Biochemist: What is the target, and where does the binder sit?

Structural biologist: It is an IrrE N-terminal-like domain-containing protein from Bacillaceae. A 78-residue minibinder pairs with one of its strands and reaches the neighbouring loops and helices. All structures and binding outcomes here are computed, not measured.

Biochemist: The target sequence is: MHYNNLLEDYRDVTIKEKILEFGFKGLYMNGNIIIEKRLSTIEKGCILAEELGHHFKTVGNILDQGKVANVKQEKIARSWAHNKLLPLSCFIEAYHYGCTNRFEVADYLNVTEEFLQEALDRYIEKYGDYIFHEEIIIHLNPLNIIKRGLA

The starting binder is: MKVKGKVLGEGPLFEITMITKKGKEFTYIVYYYVKRPSKEPYTQKEIRSLAEEVYEILKESIKKGKVPGPKELIEDLD

Co-folded model of the target and the binder:
């Protein structure tokens, strides 16, 4: 599961589990991550990846400077998480496994459907509606993988 | 120690004010990122809850010397 692998790989980051109020699922501040304890392990993995993205991609983690990270920084942080958990090769693996819809892909890849869709939206923004990779066309909207015919 | 919090603009900046027993105020501005279920503006109850979490993290960072803290503030952190 992604959560356990991330905890192992990033032992130098302070990561704690707590019961958070108001439906908050995760908090990042100044090298500290708090994850909502009651989440499923699959969702904890997705949330932890996102908070680590903020940790590694935040420009200006500076008290009293007054400069504000913007929407661009948020997108960069989320992109880190998407690339970490959902590299493009994983969609090829899901296709070969036989996944036929978004739910099956998310289940196979051990992520929430929400996380999967966020990653697809980001990839569409970056690459457009399709990606050509070796002998395979990955169509991102709707998600579909088309192997080119060699006939 | 009393704490007050304020979300600055649309984020991701949070202003936290710590008020010592003598009434002196010390203010920090930190980057924060919270995954929440709603896109609605933060309620005052949510801001108070975030301020408590931010305070606990910041308190430990100041005690460990990772974040600068004035002597007057450090003396009152517990």
């Amino acid at each position: 599961m992604h959560y356990n692998n991330l905890l192992e790989d990033y032992r130098d980051v302070t990561i704690k589990e707590k019961i958070l109020e108001f439906g908050f699922k995760g908090l990042y501040m100044n090298g500290n991550i708090i994850i909502e304890k009651r989440l499923s392990t699959i969702e904890k993995g997705c949330i932890l990846a996102e908070e680590l993205g903020h940790h590694f991609k935040t420009v200006g983690n500076i008290l009293d400077q007054g400069k504000v990270a913007n929407v661009k920084q948020e997108k960069i942080a989320r992109s880190w998480a998407h690339n970490k958990l959902l590299p493009l090769s994983c969609f090829i693996e899901a296709y070969h496994y036989g996944c036929t819809n978004r739910f099956e892909v998310a289940d196979y890849l051990n992520v929430t459907e929400e996380f999967l869709q966020e990653a697809l939206d980001r990839y569409i923004e970056k690459y457009g509606d399709y990606i050509f990779h070796e002998e395979i066309i990955i169509h991102l909207n709707p998600l579909n993988i088309i192997k080119r015919g060699l006939a | 120690m009393k704490v007050k919090g304020k979300v600055l603009g649309e984020g991701p900046l949070f202003e936290i004010t710590m008020i010592t027993k003598k009434g002196k105020e010390f203010t920090y501005i930190v980057y924060y990122y919270v995954k929440r279920p709603s896109k609605e503006p933060y309620t005052q109850k949510e801001i108070r809850s975030l301020a408590e979490e931010v305070y606990e993290i910041l308190k430990e960072s100041i005690k460990k010397g990772k974040v600068p803290g004035p002597k007057e503030l450090i003396e009152d952190l517990d």

Each step changes the parent sequence, meaning the best design so far. Residues are the binder's unless marked as the target's. I29, on strand 3, has no steady target contact. Does predicted binding survive I29->T intact?

Structural biologist: Yes, intact. T29 only grazes target I62 and Q65, probably too lightly to matter. Only improvements are carried forward, so the parent sequence stands.

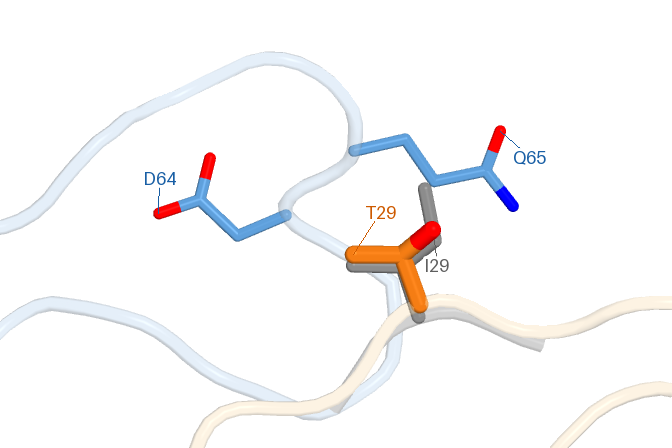
I29->T near target D64 and Q65, with the old side chain gray, the new one orange and target residues blue. Here and below, any dashes link polar atoms that lie close in one sampled model; the discussion ignores those that don't recur across predictions.

Biochemist: Y33, on strand 4, shares backbone hydrogen bonding with target Y28 and rests against target H54. Does Y33->L enhance binding?

Structural biologist: No, it reduces predicted binding, and the binder cannot be placed reliably. A shorter, branched side chain without a polar tip may suit this spot poorly.

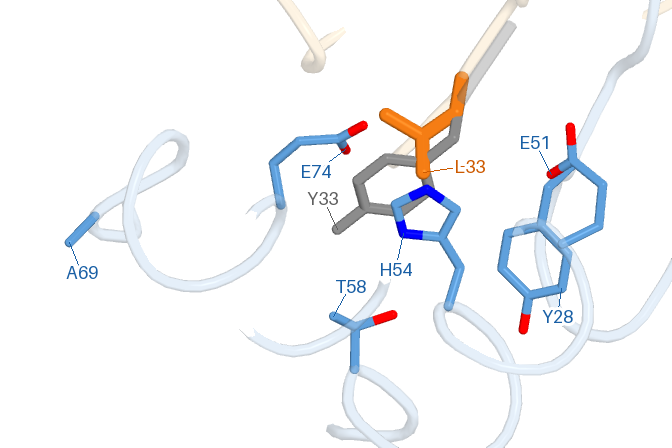
Y33->L beside target Y28, H54 and T58.

Biochemist: On strand 4, K35 pairs with the backbone of target K25 and G26, touches target I47 and forms salt bridges with target E50 and E118. V54, on helix 1, skims target M29. Claim: K35->G with V54->A binds about as well as the parent sequence. True or false?

Structural biologist: True, as modelled. G35 keeps the backbone bond to target G26. A54 and Y32 settle against target M29, V34 against target L27 and Y42 against target F24, which may offset the lost salt bridges.

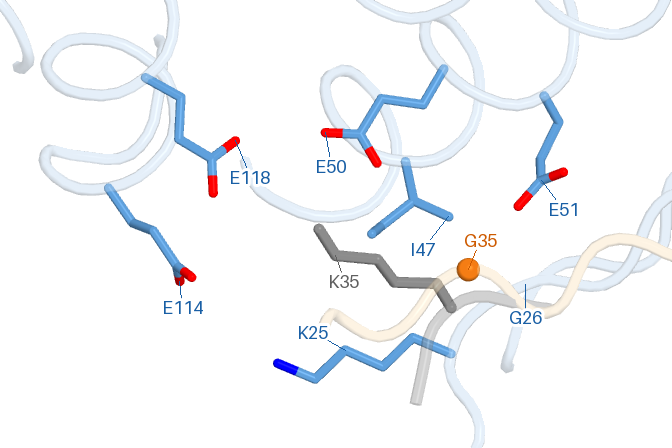
K35->G among target K25, G26, E50 and E118.

Biochemist: In the loops, G11 has no steady partner and R36 leans on target F24. What is the impact of G11->K with R36->Y?

Structural biologist: Predicted binding strength decreases, and no dependable complex emerges. Losing either glycine's flexibility or arginine's fit could be responsible.

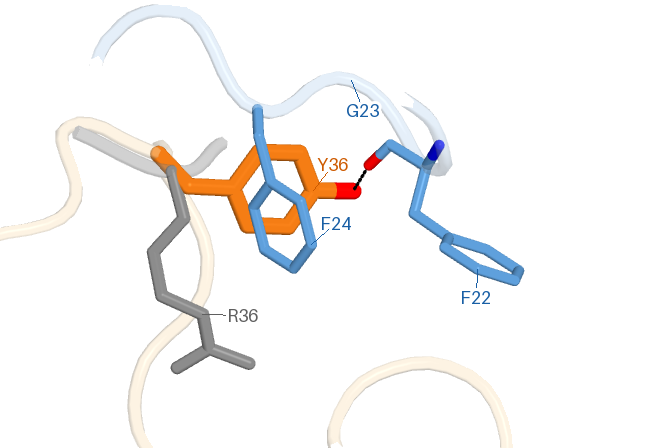
R36->Y beside target F22, G23 and F24.

Biochemist: Back to Y33, against target Y28 and H54. True or false: Y33->K binds less tightly than the parent sequence.

Structural biologist: False; computed binding is roughly equal. K33 keeps both contacts and adds a salt bridge to target E74. Unlike leucine, lysine shares tyrosine's reach and has a polar end, which may explain the tolerance.

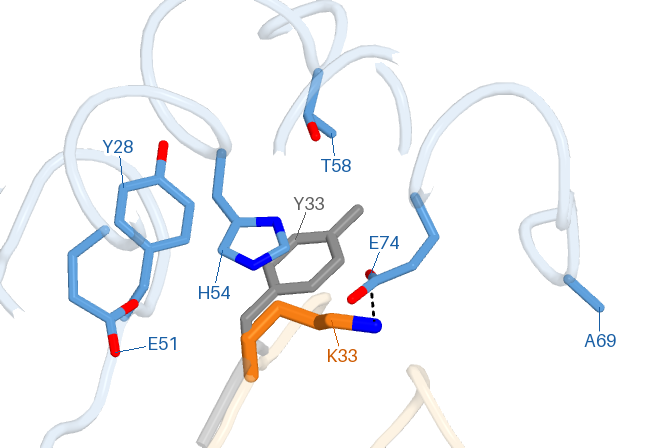
Y33->K with target Y28, H54 and E74.

Biochemist: Neither I29 nor R48, on helix 1, steadily touches the target. Does binding survive I29->T with R48->Q?

Structural biologist: Yes, it is predicted to stay intact. Neither replacement engages the target, consistent with both lying outside the interface.

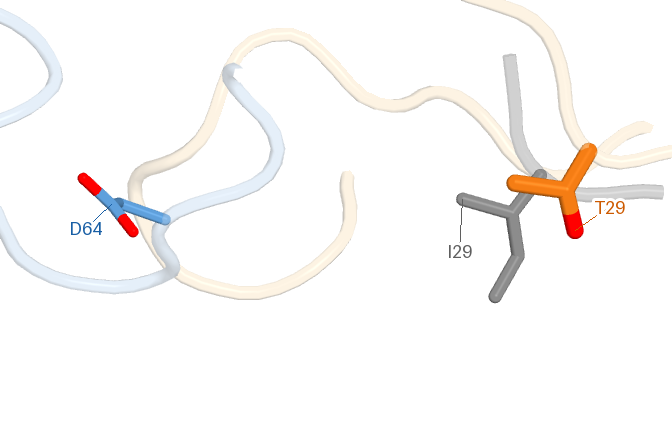
I29->T near target D64.

Biochemist: Y31, on strand 3, contacts target T58, while E46, on helix 1, lies against target F22 and F24. Does Y31->M with E46->T enhance binding?

Structural biologist: No, expected binding falls, and the placement is uncertain. Threonine is a poor helix former and may cover those rings less well, but neither swap is isolated.

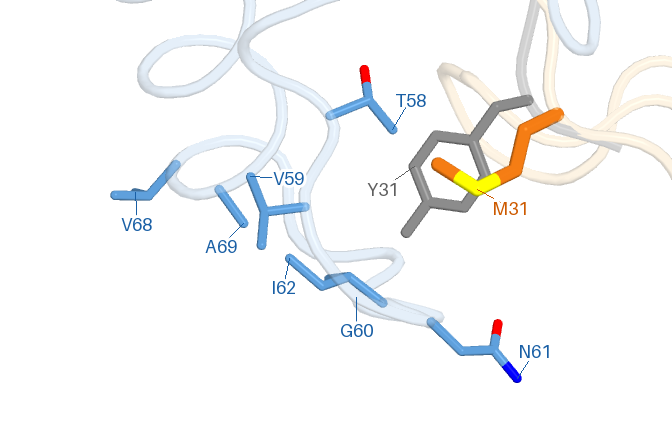
Y31->M near target T58, N61 and I62.

Biochemist: E46 covers those same rings, and I57, farther along the helix, meets target M29, N32 and I34. Claim: E46->G with I57->M matches the parent sequence. True or false?

Structural biologist: False; it is predicted to bind worse, with no trustworthy arrangement. Glycine removes a side chain and may loosen the helix, though methionine could also fit badly.

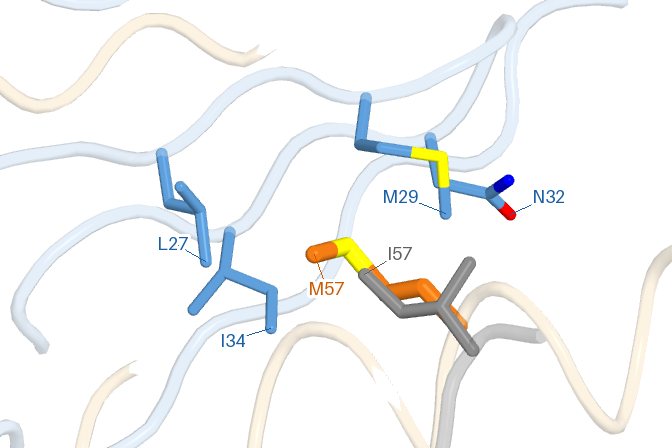
I57->M beside target L27, M29, N32 and I34.

Biochemist: K45, on helix 1, rests on target F22. How does K45->E affect binding strength?

Structural biologist: It is unaffected in the prediction. E45 still meets that ring, suggesting that the side chain's carbon stem matters more than its charge.

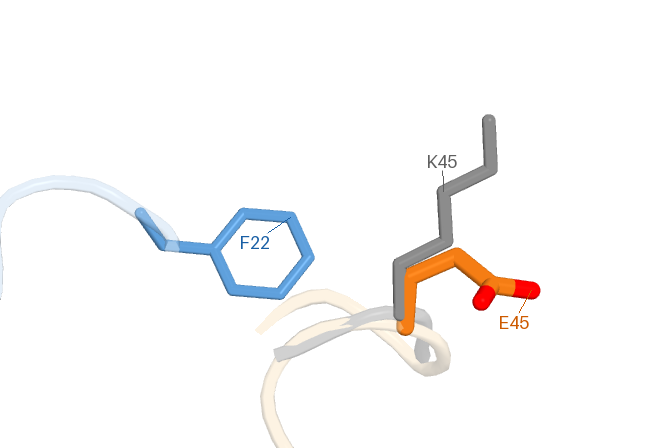
K45->E against target F22.

Biochemist: I29 lacks a steady contact, while L50, on helix 1, sits against target F24. True or false: I29->Q with L50->E binds less tightly.

Structural biologist: True, as computed, and the binder finds no convincing position. Since position 29 tolerates threonine, the likelier cause is a charge replacing leucine against the ring, though glutamine could contribute.

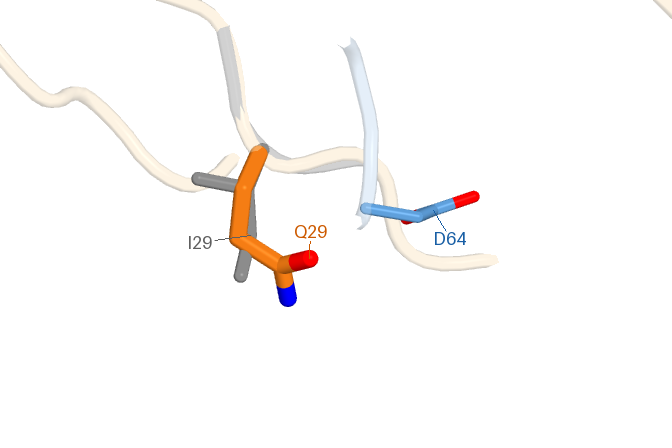
I29->Q near target D64, with the variant laid onto the parent sequence's pose.

Biochemist: Loop residue Y32 brushes target Y28, and I57 meets target M29, N32 and I34. Does binding survive Y32->M with I57->R?

Structural biologist: Yes, predicted binding holds, but the binder sits differently. M32 meets target F24, while R57 lies against target F22 and F24 and hydrogen-bonds to the former's backbone. That says little about either swap in the original arrangement.

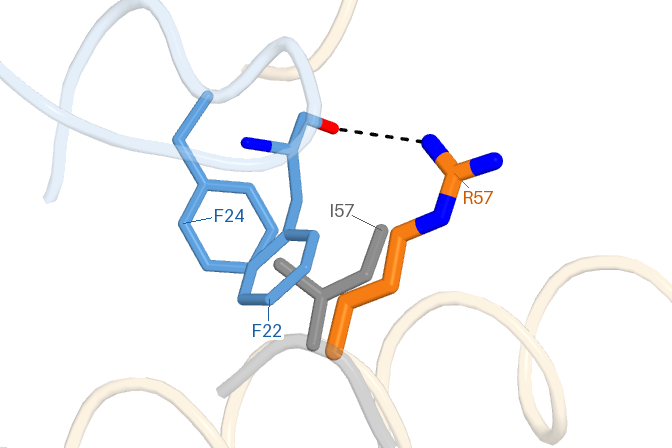
I57->R beside target F22 and F24, with the old binder laid onto the new pose.

Biochemist: K35 holds the target strand and bridges to target E50 and E118, while I57 covers the patch around target M29. Does K35->G with I57->L enhance binding?

Structural biologist: No, modelled binding drops, leaving no reliable structure. K35->G is tolerated alongside V54->A, so either alanine compensates there or leucine's different branching hurts here.

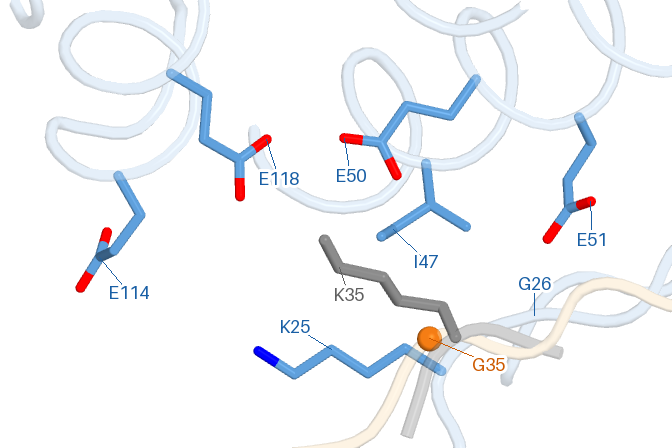
K35->G near target G26, I47, E50 and E118.

Biochemist: L13, on strand 2, has no steady contact, and Y31 touches target T58. Claim: L13->F with Y31->P binds about equally to the parent sequence. True or false?

Structural biologist: False; it is predicted to bind better and becomes the parent sequence. F13 grazes target Q65, P31 skims target Y28, M29 and N30, and Y33 now reaches target T58. Such light contacts hardly explain the gain; proline may help set the backbone's shape, but neither swap can take sole credit.

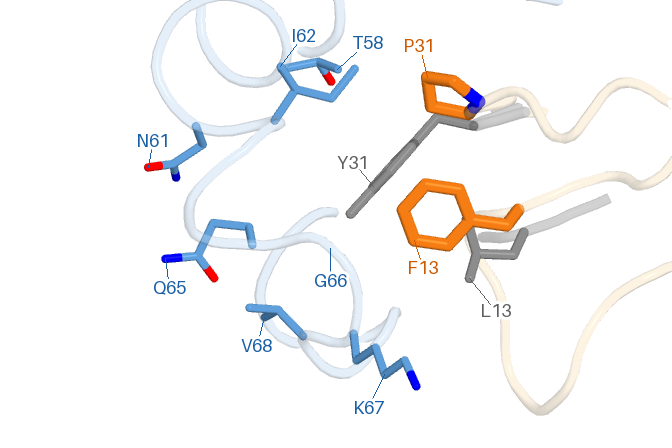
Y31->P and L13->F near target T58, I62 and Q65.

Biochemist: V67, in a loop, just reaches target N30. What is the impact of V67->I?

Structural biologist: Computed binding strength is unaffected, so valine stays. I67 makes the same glancing contact, and Y33 lets go of target T58, apparently at little cost.

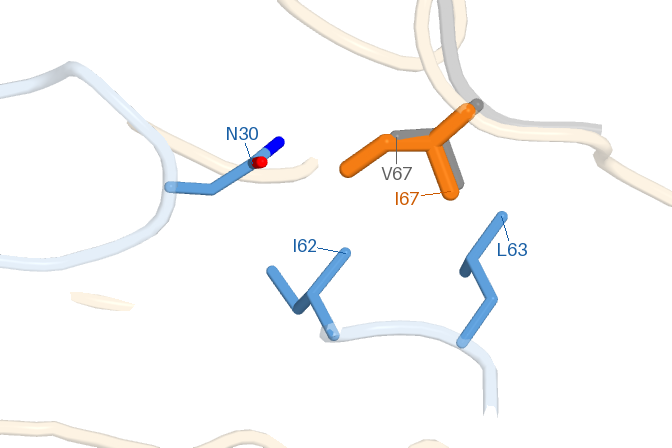
V67->I near target N30, I62 and L63.

Biochemist: Y32 now lightly touches target Y28 and M29. True or false: Y32->L binds less tightly than the parent sequence.

Structural biologist: False; it is predicted to bind far more tightly, and is carried forward. L32 nestles against target M29, K35 adds packing with target G26, and Y42 meets target F24, although Y33 leaves target T58. This swap acts alone: compact, nonpolar leucine probably fits the methionine better than tyrosine does, letting its neighbours settle.

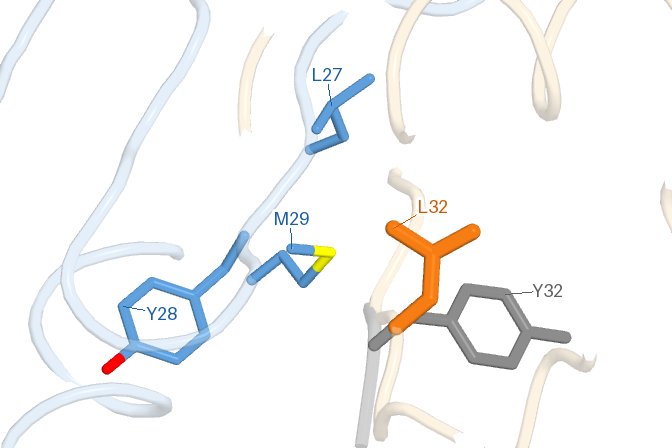
Y32->L beside target L27, Y28 and M29.

Biochemist: P12, on strand 2, has no steady partner. E53, on helix 1, forms a salt bridge with target K18 and touches target L20 and L27. Does binding survive P12->Y with E53->I?

Structural biologist: Yes, and the prediction improves, so both join the parent sequence. Y12 meets target N70, while I53 keeps target L27 and gives up the salt bridge. F13 gains target L63, and Y33 trades target Q73 for target T58. A broader strand 2 contact, a more hydrophobic helix face, or both may help.

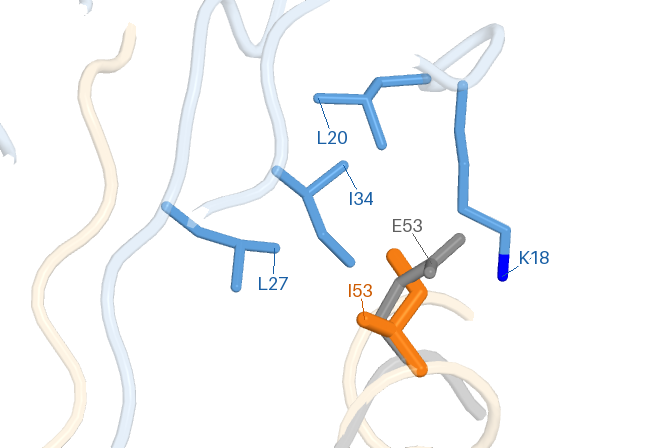
E53->I among target K18, L20, L27 and I34.

Biochemist: P31 skims target Y28, M29 and N30, and V34, on strand 4, rests on target F24. Does P31->L with V34->L enhance binding?

Structural biologist: No, it greatly reduces predicted binding. L34 adds target L27, while L31 makes only faint contacts. L8 reaches target A69 and E10 moves from target K67 to target E74 and R78, but Y12 loses target N70 and F13 loses target I62. The swaps seem to displace strand 2, at a cost the new contacts cannot repay.

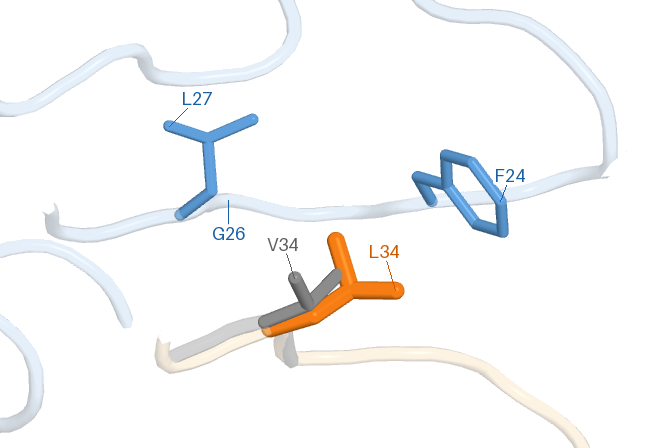
V34->L beside target F24, G26 and L27.

Biochemist: Y33 pairs with target Y28 and lies against it and target H54 and T58; V34 touches target F24. Claim: Y33->L with V34->I equals the parent sequence. True or false?

Structural biologist: False; modelled binding is worse. L33 keeps the backbone pairing but loses target T58, while I34 and L32 both gain target L27. Leucine's shorter reach is a plausible cause, since Y33->L also fares worse alone.

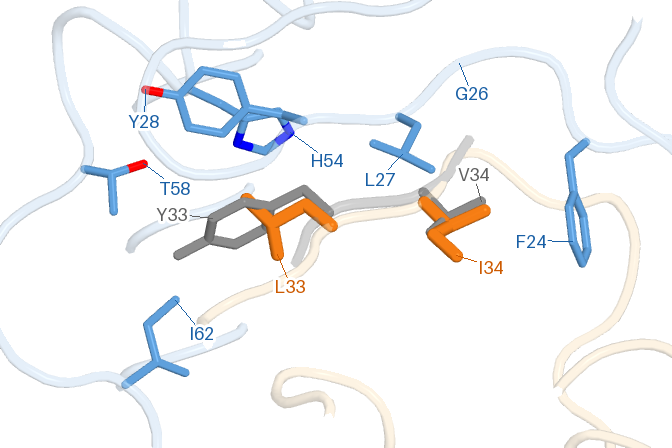
Y33->L and V34->I with target F24, L27, Y28, H54 and T58.

Biochemist: Y12 rests on target N70, and V34 on target F24. What does Y12->G with V34->I do to binding strength?

Structural biologist: It decreases in the prediction. I34 retains target F24, but G12 has no steady contact, E10 loses target K67, and F13 loses target I62 and L63. Glycine probably loosens strand 2, though isoleucine may share the blame.

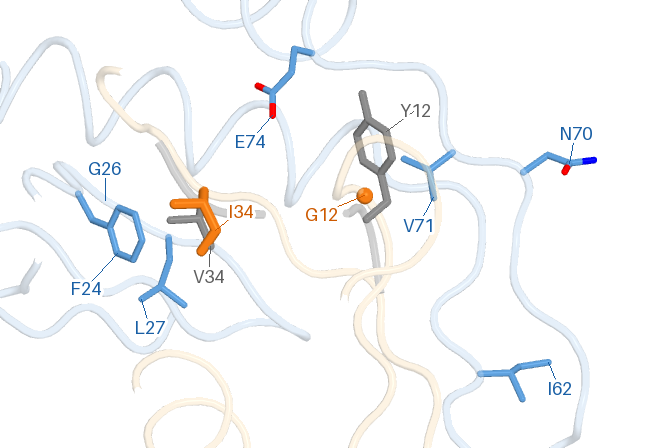
V34->I and Y12->G with target F24, L27, I62 and N70.

Biochemist: Which design is best overall?

Structural biologist: The one carrying P12->Y, L13->F, Y31->P, Y32->L and E53->I. It is predicted to bind far better than the start, with a confidently modelled interface.

Its sequence is: MKVKGKVLGEGYFFEITMITKKGKEFTYIVPLYVKRPSKEPYTQKEIRSLAEIVYEILKESIKKGKVPGPKELIEDLD

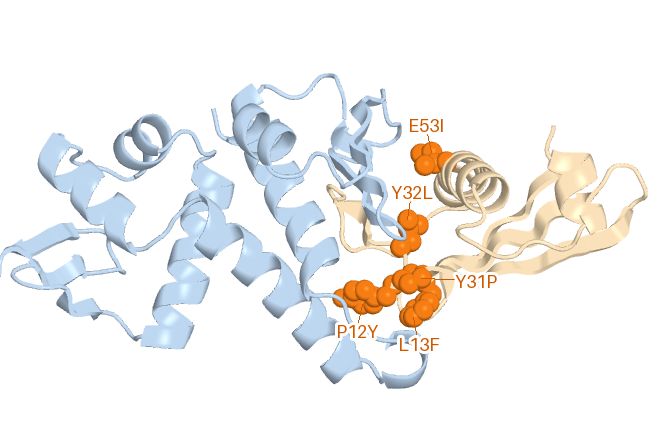
The final complex, with the target pale blue, the binder pale orange and side chains that differ from the start as orange spheres.

Biochemist: So what does this target want from a binder?

Structural biologist: The predictions favor a strand whose backbone, at positions 33 and 35, pairs with target K25, G26 and Y28, flanked by nonpolar packing. The clearest preference is leucine at 32, which joins V30, V54, I57 and L58 around target M29. Position 33 suits a long side chain with a polar end, tyrosine or lysine, against target H54.

V34, Y42, E46 and L50 cover target F24, and I53 meets target L27. Aromatics at 12 and 13 extend the interface to target N70, I62 and L63, although they, like P31 and I53, are supported only by paired swaps. Charge seems negotiable at 45, and salt bridges at 35 and 53 can be given up in some combinations.

The predictions argue against leucine at 33. More tentatively, because other swaps accompany them, they disfavor enlarging V34, putting a charge at 50, shortening E46, placing glycine at 12 and exchanging P31 for leucine.